# Editing a nanobody against a DUF2141 protein

The target is a DUF2141 domain-containing protein from a Flavobacteriales bacterium.

Target sequence: MRAFSLVVMLILSGSCFAQAELKVEVILNQPDAGGKLQLALCPSAETYKSEKGCVMKSVEADARTVSCTFTGVSPGTYAVSVFHDVNGNGELDKSWVGWPKEPWGFSNDAPVNTGIPPFKLAAFEVKEGKQTERIRLQ

Starting nanobody, numbered sequentially along the chain: EVQLVESGGGLVQPGGSLRLSCAASGFTFSMFSMSWVRQAPGKGLEWIGRIDTGGKAKYNPSLQSLVTISRDNSKNTLYLQMNSLRAEDTATYYCARNGMFNGDIVYWGQGTTVTVSS

Predicted structure:
């Protein structure tokens, strides 16, 4: 009795995956304070919450509007977190009551009055090609 | 892939000194605050301290006189100097990378074991 084997050939396409170039323009509320902007591009609610698996970038905070570009981004749903690391220590400094002492902001200018906004408020779609998102620090 | 590999553990006599190293790879080391944490056998985790990107450290007050944290951003290496070691300093010592926004530990090393014994 011969068994017929169905061989399913997986066709490995050599085509490039769709890619995005995401430019994030950050509008500083303290443009003369110096220091750095620290940015996290997070591809999911889980990464946004944990900071594990986000693409992290640091740029000089040397203008009222500072740009940071993420290349090779796969299309999908993302959130961006930013803070103005005024003293350059790599940490979001907080007051004695735990409120951030340094300016911060999130994609969609999601409100920060109660802390870090939920992912759903900061989430935006990244599409193939070039895209710009603006974030105002508070 | 973020990797943190501790080294320099081993057996040391009471009163001795030891320097632990942590080799970091898979990320831009100079962008992140780093922590040391330890766990004695049968005990919970004990935070030792944190060092910011500019080399300023904050310590667990109960350990502050015994430890010094430093970093060399050009070598992607974090250090823990321990002095005047006692039997209760016997533990597994972990290198860790802190989150930028939440301050929590996000990535952990495998740990290196220090045994303080005669």
């Amino acid at each position: 009795m011969r068994a017929f084997s169905l061989v399913v050939m997986l066709i490995l396409s050599g085509s490039c995956f769709a890619q995005a170039e995401l430019k994030v323009e950050v509008i500083l509320n303290q443009p003369d304070a110096g220091g750095k902007l620290q940015l996290a591009l997070c591809p999911s609610a889980e990464t946004y919450k944990s900071e594990k698996g986000c693409v992290m970038k640091s740029v000089e905070a040397d203008a009222r509007t500072v740009s940071c570009t993420f290349t090779g981004v796969s299309p999908g749903t993302y959130a961006v977190s930013v803070f103005h690391d005024v003293n350059g220590n790599g940490e979001l400094d907080k007051s004695w009551v735990g409120w951030p002492k340094e300016p911060w902001g999130f994609s969609n200018d999601a409100p920060v009055n109660t802390g870090i906004p939920p992912f759903k408020l900061a989430a935006f779609e990244v599409k193939e090609g070039k895209q710009t998102e603006r974030i105002r620090l508070q | 892939e973020v990797q943190l590999v501790e080294s320099g553990g081993g057996l040391v006599q009471p009163g001795g000194s030891l320097r632990l190293s942590c080799a970091a790879s898979g990320f831009t080391f100079s962008m992140f605050s780093m922590s040391w944490v330890r766990q004695a056998p049968g005990k919970g985790l004990e935070w030792i301290g944190r060092i910011d990107t500019g080399g300023k450290a904050k310590y667990n007050p109960s350990l502050q006189s015994l430890v010094t944290i430093s970093r060399d951003n050009s070598k992607n290496t974090l250090y823990l100097q321990m002095n005047s070691l006692r039997a209760e300093d016997t533990a597994t010592y972990y290198c860790a990378r802190n989150g930028m926004f939440n301050g929590d530990i996000v990535y952990w090393g495998q740990g290196t074991t220090v045994t303080v014994s005669s």

All structures and binding effects here are computed predictions that only experiments could confirm.

## The CDR2 and CDR3 loops

Q: Step 1 changes the binder's glycine 54 to arginine in CDR2. The starting design has no reliable pose, so the contacts of Gly54 are unknown. Is this good or bad for binding?

A: Good, by prediction. Arg54 hydrogen-bonds to the backbone of target Asn87 and lies against Asn87, Gly88 and Asn89. Its long polar side chain probably grips this loop as glycine cannot. This variant becomes the parent sequence, the best design so far and the basis for further edits.

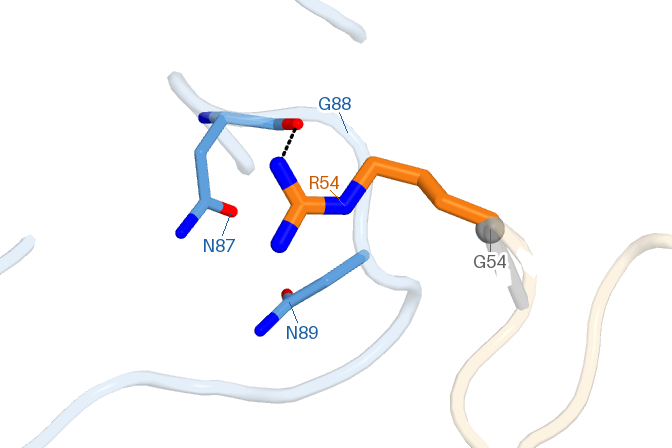
Glycine 54 to arginine beside target Asn87, Gly88 and Asn89, with the old residue gray, the new orange and the target's blue. These views use one predicted model apiece and draw its polar contacts as dashes; a bond that most other predictions lack is treated as absent in the text.

Q: Step 2 changes threonine 53 to alanine and, in CDR3, asparagine 102 to threonine. Thr53 hydrogen-bonds to the backbone of target Gly88, Asn89 and Gly90, while Asn102's backbone bonds to target Glu51. Does the variant gain or lose affinity?

A: It gains predicted affinity and becomes the parent sequence. Ala53 gives up the side-chain bonds but still touches target Asn89 and keeps a backbone-to-backbone bond with it. Thr102 adds a side-chain bond to Glu51. Either edit could account for the gain.

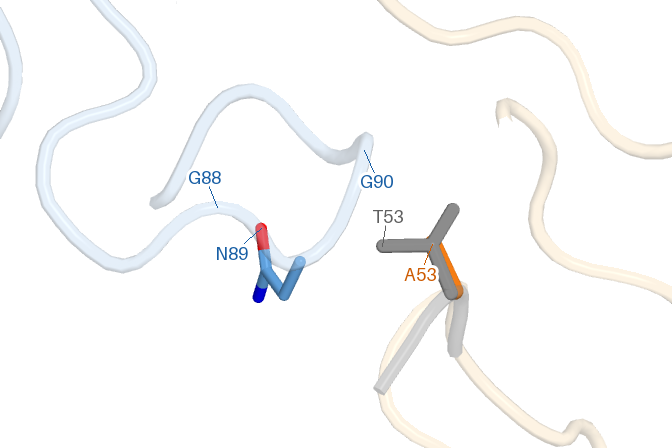
Threonine 53 to alanine beside target Gly88, Asn89 and Gly90.

Q: Step 3 changes arginine 97 to valine and phenylalanine 101 to leucine in CDR3. Arg97 grazes target Met56, and Phe101 rests against target Glu51, Ser81, Val82 and Phe83. Does this leave binding better or worse?

A: Far worse in the model, so the parent sequence stays. Val97 makes no lasting contact. Leu101 keeps its backbone bonds but trades target Ser81 and Val82 for Leu92, and binder Val106 loses its packing. The site may need an aromatic ring, though losing arginine could also matter.

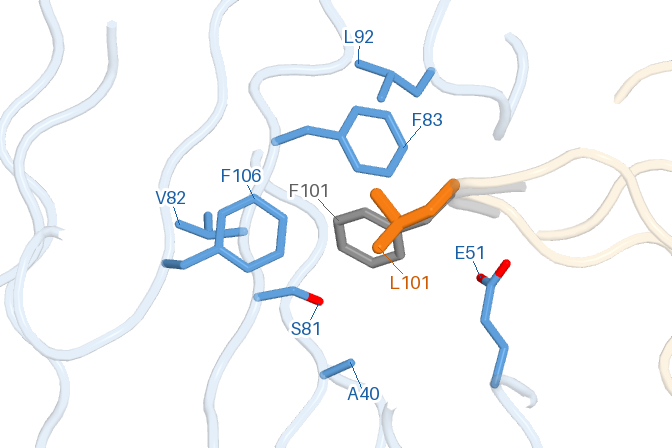
Phenylalanine 101 to leucine among target Glu51, Ser81, Val82, Phe83 and Leu92.

Q: Step 4 changes arginine 50 to glutamine in CDR2 and tyrosine 107 to phenylalanine in CDR3. Arg50 forms a salt bridge with target Glu91. Tyr107 lies against target Lys52 and hydrogen-bonds to the backbone of target Gly53. Is this a stronger or weaker candidate?

A: Much weaker, the prediction suggests, and both edits are dropped. Gln50 reaches Glu91 with only a hydrogen bond. Phe107 still meets Lys52 but lacks the hydroxyl to bond with Gly53. The missing charge and hydroxyl may both contribute.

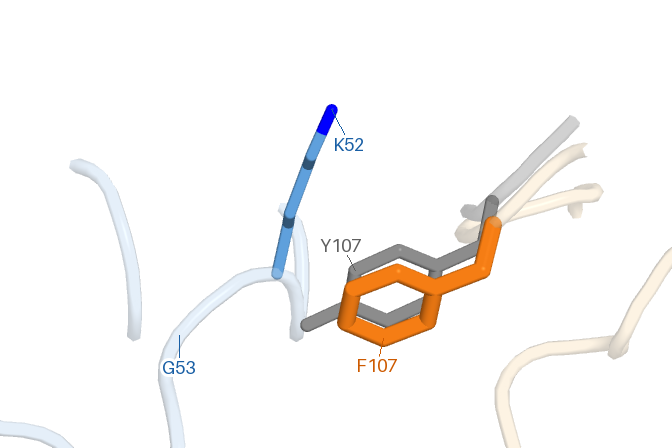
Tyrosine 107 to phenylalanine beside target Lys52 and Gly53.

Q: Step 5 changes alanine 53 to leucine. Ala53 sits against target Asn89, and their backbones share a hydrogen bond. Good or bad for binding?

A: Very bad, as computed, so alanine stays. Leu53 touches target Gly88, Asn89 and Gly90, but the backbone bond disappears and binder Arg54 no longer lies against target Asn87. The bulkier side chain probably pushes the two loops out of alignment.

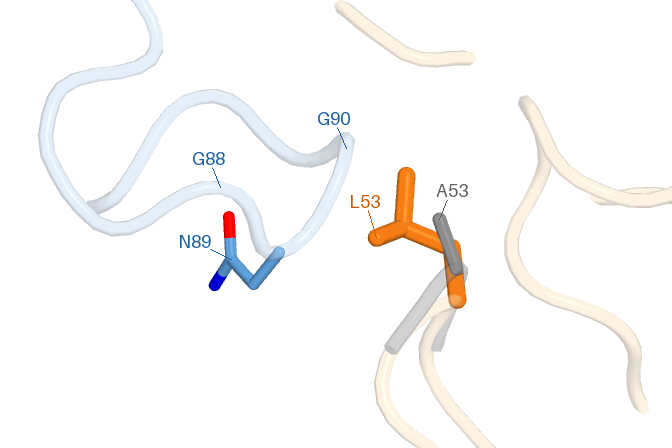
Alanine 53 to leucine beside target Gly88, Asn89 and Gly90.

Q: Step 6 changes valine 106 to alanine in CDR3. Val106 leans on target Glu51 and Lys52. Is affinity gained or lost against the parent sequence?

A: Predicted affinity is lost, and valine is kept. Ala106 only brushes target Ser50, Glu51 and Lys52. Even charged residues have hydrocarbon stretches to pack against, and alanine is probably too short to use them.

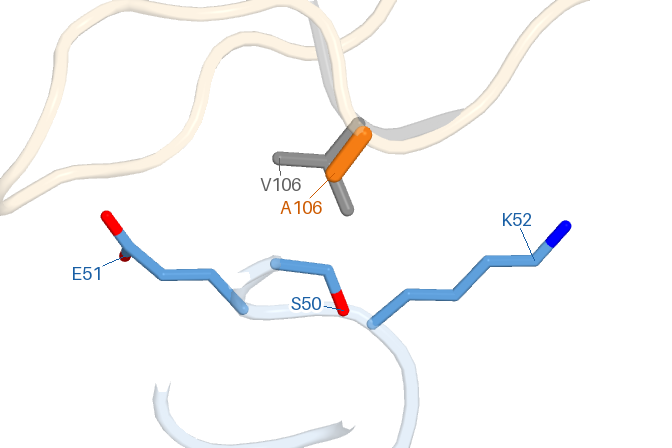
Valine 106 to alanine near target Ser50, Glu51 and Lys52.

Q: Step 7 changes arginine 54 to glutamine and phenylalanine 101 to glutamate. Arg54 holds the target loop from Asn87 to Asn89, and Phe101 meets target Glu51 and the strand from Ser81 to Phe83. Does the nanobody bind better or worse?

A: Far worse, by prediction, and neither edit is kept. No dependable pose emerges, so there are no contacts to explain the loss. A negative charge in the ring's place is plausibly costly, but the edit at 54 may share the blame.

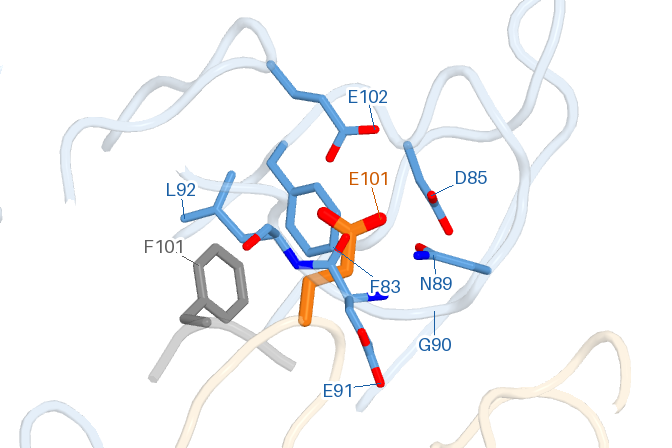
Phenylalanine 101 to glutamate, overlaid on the parent sequence's pose, with target Phe83, Asp85, Glu91, Leu92 and Glu102.

## CDR1 and the middle of CDR3

Q: Step 8 changes methionine 31 to asparagine in CDR1 and glycine 99 to alanine in CDR3. Met31 lies along target Met56, Lys57 and Ser58, while Gly99 hardly reaches target Glu51. Would this be a stronger or weaker candidate?

A: Stronger in the model, and it becomes the parent sequence. Ala99 settles against Glu51, while Asn31 only skims target Lys36, Ser58 and Gly90. Binder Phe101 stops packing against Glu51, and binder Thr102 loses both its bonds to that residue. With so much lost, the contacts do not readily explain the gain. Alanine may stiffen CDR3, but neither edit is tested alone.

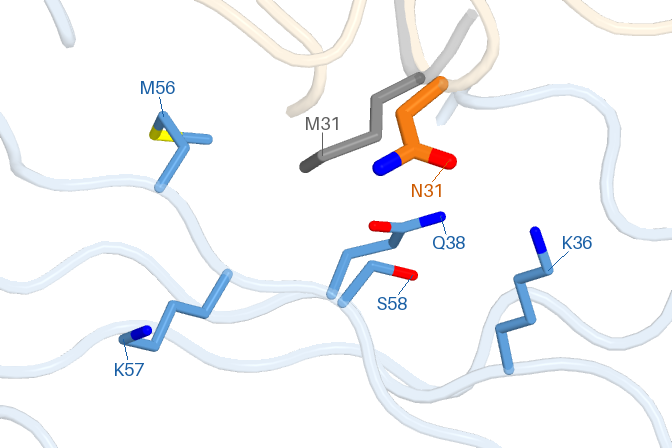
Methionine 31 to asparagine near target Lys36, Gln38, Met56, Lys57 and Ser58.

Q: Step 9 changes methionine 100 to alanine. Met100 nestles among target Gln38, Met56 and Phe83, and its backbone bonds to target Glu51 and Leu92. Is that good or bad for binding?

A: Bad, as modelled, so methionine stays. Ala100 retains the backbone bonds and the Phe83 contact but loses Gln38 and Met56. Elsewhere, binder Asn31 gains a backbone bond to Gln38, and binder Val106 leaves target Lys52. Methionine probably fills a partly hydrophobic space that alanine leaves open.

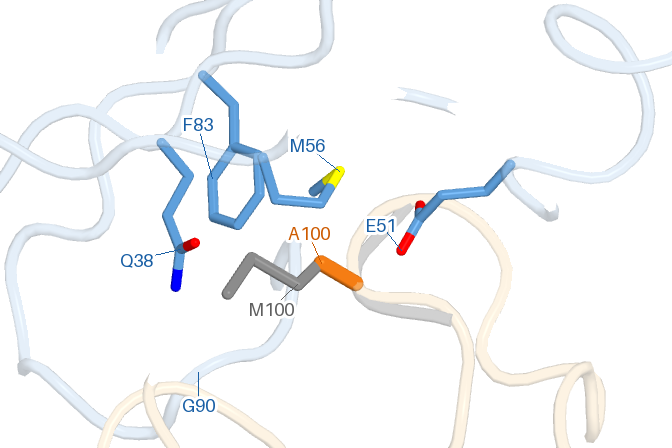
Methionine 100 to alanine among target Gln38, Glu51, Met56, Phe83 and Gly90.

## CDR2 and CDR3 against the target's loops and strands

Q: Step 10 changes arginine 54 to glutamine and phenylalanine 101 to tyrosine. Arg54 bonds to the backbone of target Asn87, and Phe101 covers target Ser81, Val82 and Phe83. Is binding better or worse than with the parent sequence?

A: Predicted binding is far worse, and the edits are discarded. The variant cannot be placed on the target with confidence. Tyrosine's hydroxyl may not fit, but glutamine 54 also appears in step 7, so the cause stays unresolved.

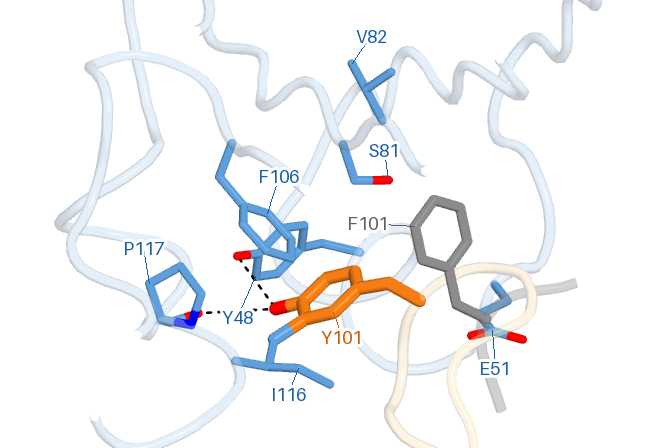
Phenylalanine 101 to tyrosine among target Tyr48, Glu51, Ser81, Val82 and Phe106.

Q: Step 11 changes arginine 50 to proline and asparagine 98 to glutamate. Arg50 pairs with target Glu91, while Asn98 in CDR3 makes faint contact with target Glu51. Does the variant gain or lose affinity?

A: It is expected to lose a great deal, so the parent sequence stands. Pro50 has no stable contact, and Glu98 sits close to the similarly charged Glu91. An attraction has probably become a repulsion, and proline may also distort the backbone.

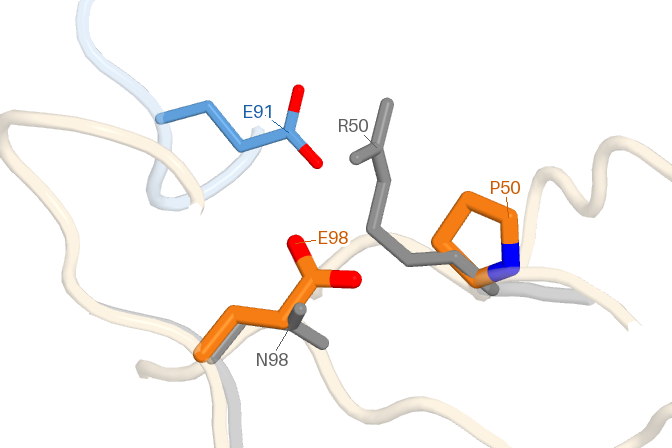
Asparagine 98 to glutamate and arginine 50 to proline, with target Glu91.

Q: Step 12 changes arginine 54 to asparagine and valine 106 to leucine. Arg54 spans target Asn87, Gly88 and Asn89, and Val106 touches target Lys52. Is the candidate stronger or weaker?

A: Weaker, by prediction, and it is set aside. Asn54 keeps the bond to Asn87's backbone but packs only against Asn89. Leu106 adds contact with target Glu51 and a backbone bond to Lys52. The shorter reach at 54 may outweigh those additions, though the edits are not separated.

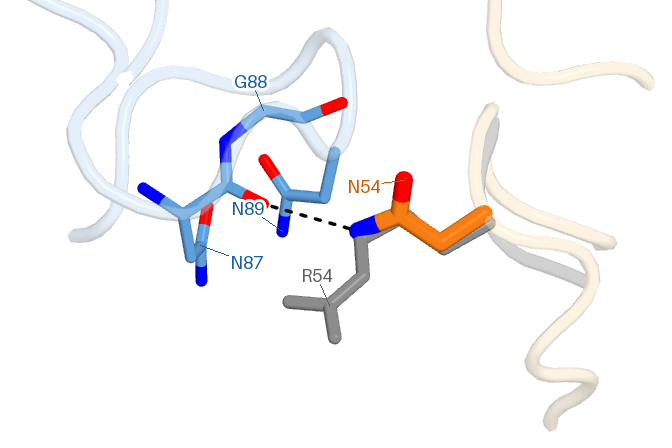
Arginine 54 to asparagine beside target Asn87, Gly88 and Asn89.

Q: Step 13 changes methionine 100 to histidine and tyrosine 107 to glutamine. Met100 contacts target Gln38, Met56 and Phe83, while Tyr107 engages target Lys52 and Gly53. Good or bad for binding?

A: Very bad in the model, so neither carries forward. His100 keeps methionine's contacts and adds a bond to the backbone of target Gly90, and binder Phe101 picks up target Glu51 and Trp104. Gln107, however, loses the Gly53 bond and scarcely reaches Lys52. The cost may come from removing tyrosine or from putting polar histidine among hydrophobic neighbors.

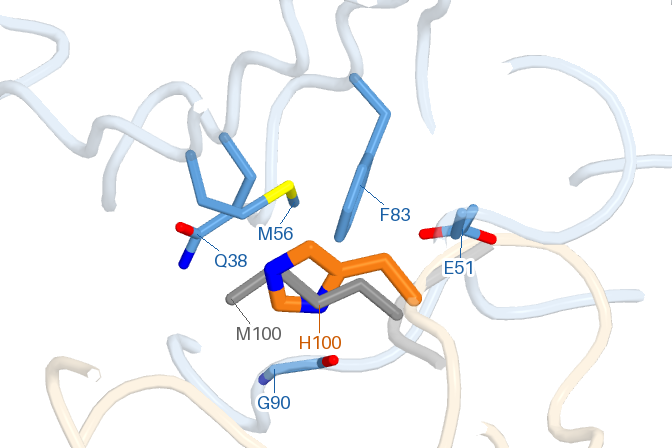
Methionine 100 to histidine among target Gln38, Glu51, Met56, Phe83 and Gly90.

Q: Step 14 changes alanine 99 to lysine and tyrosine 107 to proline. Ala99 sits against target Glu51, and Tyr107 against target Lys52 with a bond to Gly53. Does this leave binding better or worse?

A: Far worse, as computed, and the parent sequence is retained. Without a trustworthy pose, any reason is tentative. Lysine may be too large despite its charge complementing Glu51, and proline removes the aromatic ring and hydroxyl while constraining the backbone.

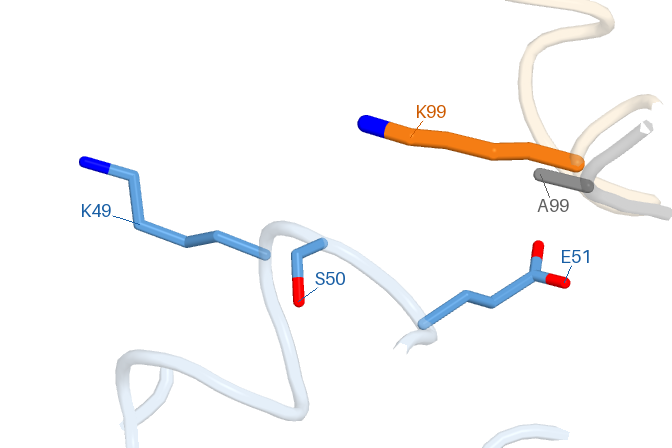
Alanine 99 to lysine near target Lys49, Ser50 and Glu51.

Q: Step 15 changes alanine 53 to histidine and methionine 100 to asparagine. Ala53 pairs its backbone with target Asn89, and Met100 touches target Gln38, Met56 and Phe83. Is affinity gained or lost?

A: Predicted affinity falls sharply, and the edits are dropped. No reliable pose is found. Steps 5 and 9 suggest two possible causes: too much bulk at 53 and too little hydrophobic reach at 100.

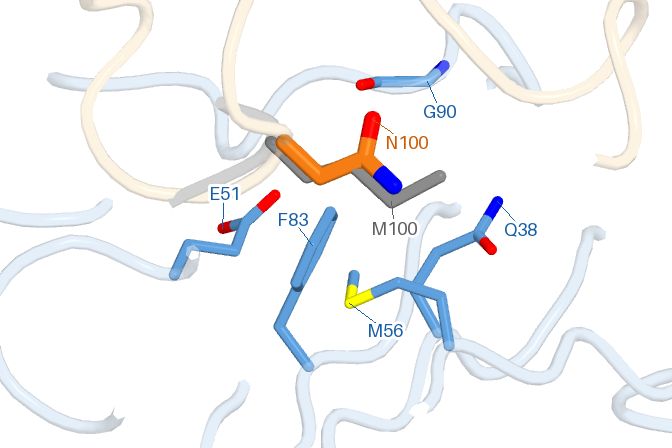
Methionine 100 to asparagine, overlaid on the parent sequence's pose, with target Gln38, Glu51, Met56, Phe83 and Gly90.

## The whole interface

The best design comes from step 8 and is predicted to bind far better than the start, with a confidently modelled interface. It carries methionine 31 to asparagine, threonine 53 to alanine, glycine 54 to arginine, glycine 99 to alanine and asparagine 102 to threonine.

Final sequence: EVQLVESGGGLVQPGGSLRLSCAASGFTFSNFSMSWVRQAPGKGLEWIGRIDARGKAKYNPSLQSLVTISRDNSKNTLYLQMNSLRAEDTATYYCARNAMFTGDIVYWGQGTTVTVSS

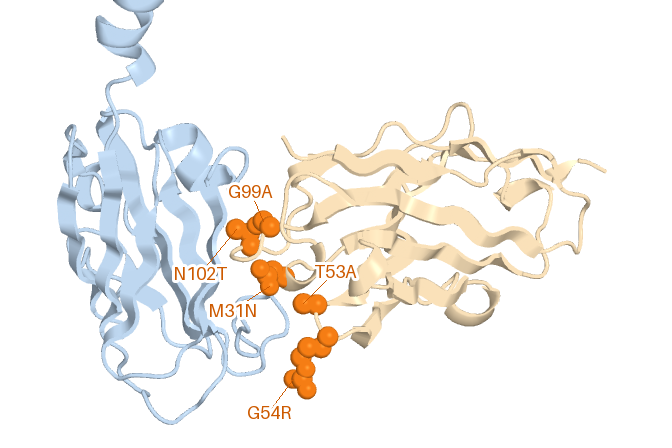
The final complex, with the target pale blue, the binder pale orange and side chains that differ from the start as orange spheres.

Against the target loop from Asn87 to Glu91, the predictions favor a small binder residue at 53, a long arginine at 54 and a positive charge at 50 facing Glu91. Binder Ser33 and Asp52 also touch this loop, while Phe32 meets target Met56.

In CDR3, they favor a long hydrophobic side chain at 100 and phenylalanine at 101, with backbone bonds to target Glu51, Leu92 and Lys94. Alanine suits 99, and valine at 106 and tyrosine at 107 suit the surface around target Lys52. Single edits support the preferences at 53, 54, 100 and 106, while the others rest on paired edits.

The predictions argue against bulk at 53 and against trimming 100 or 106 to alanine. More tentatively, they disfavor negative charge near target Glu91 and replacing the binder's Arg50, Phe101 or Tyr107.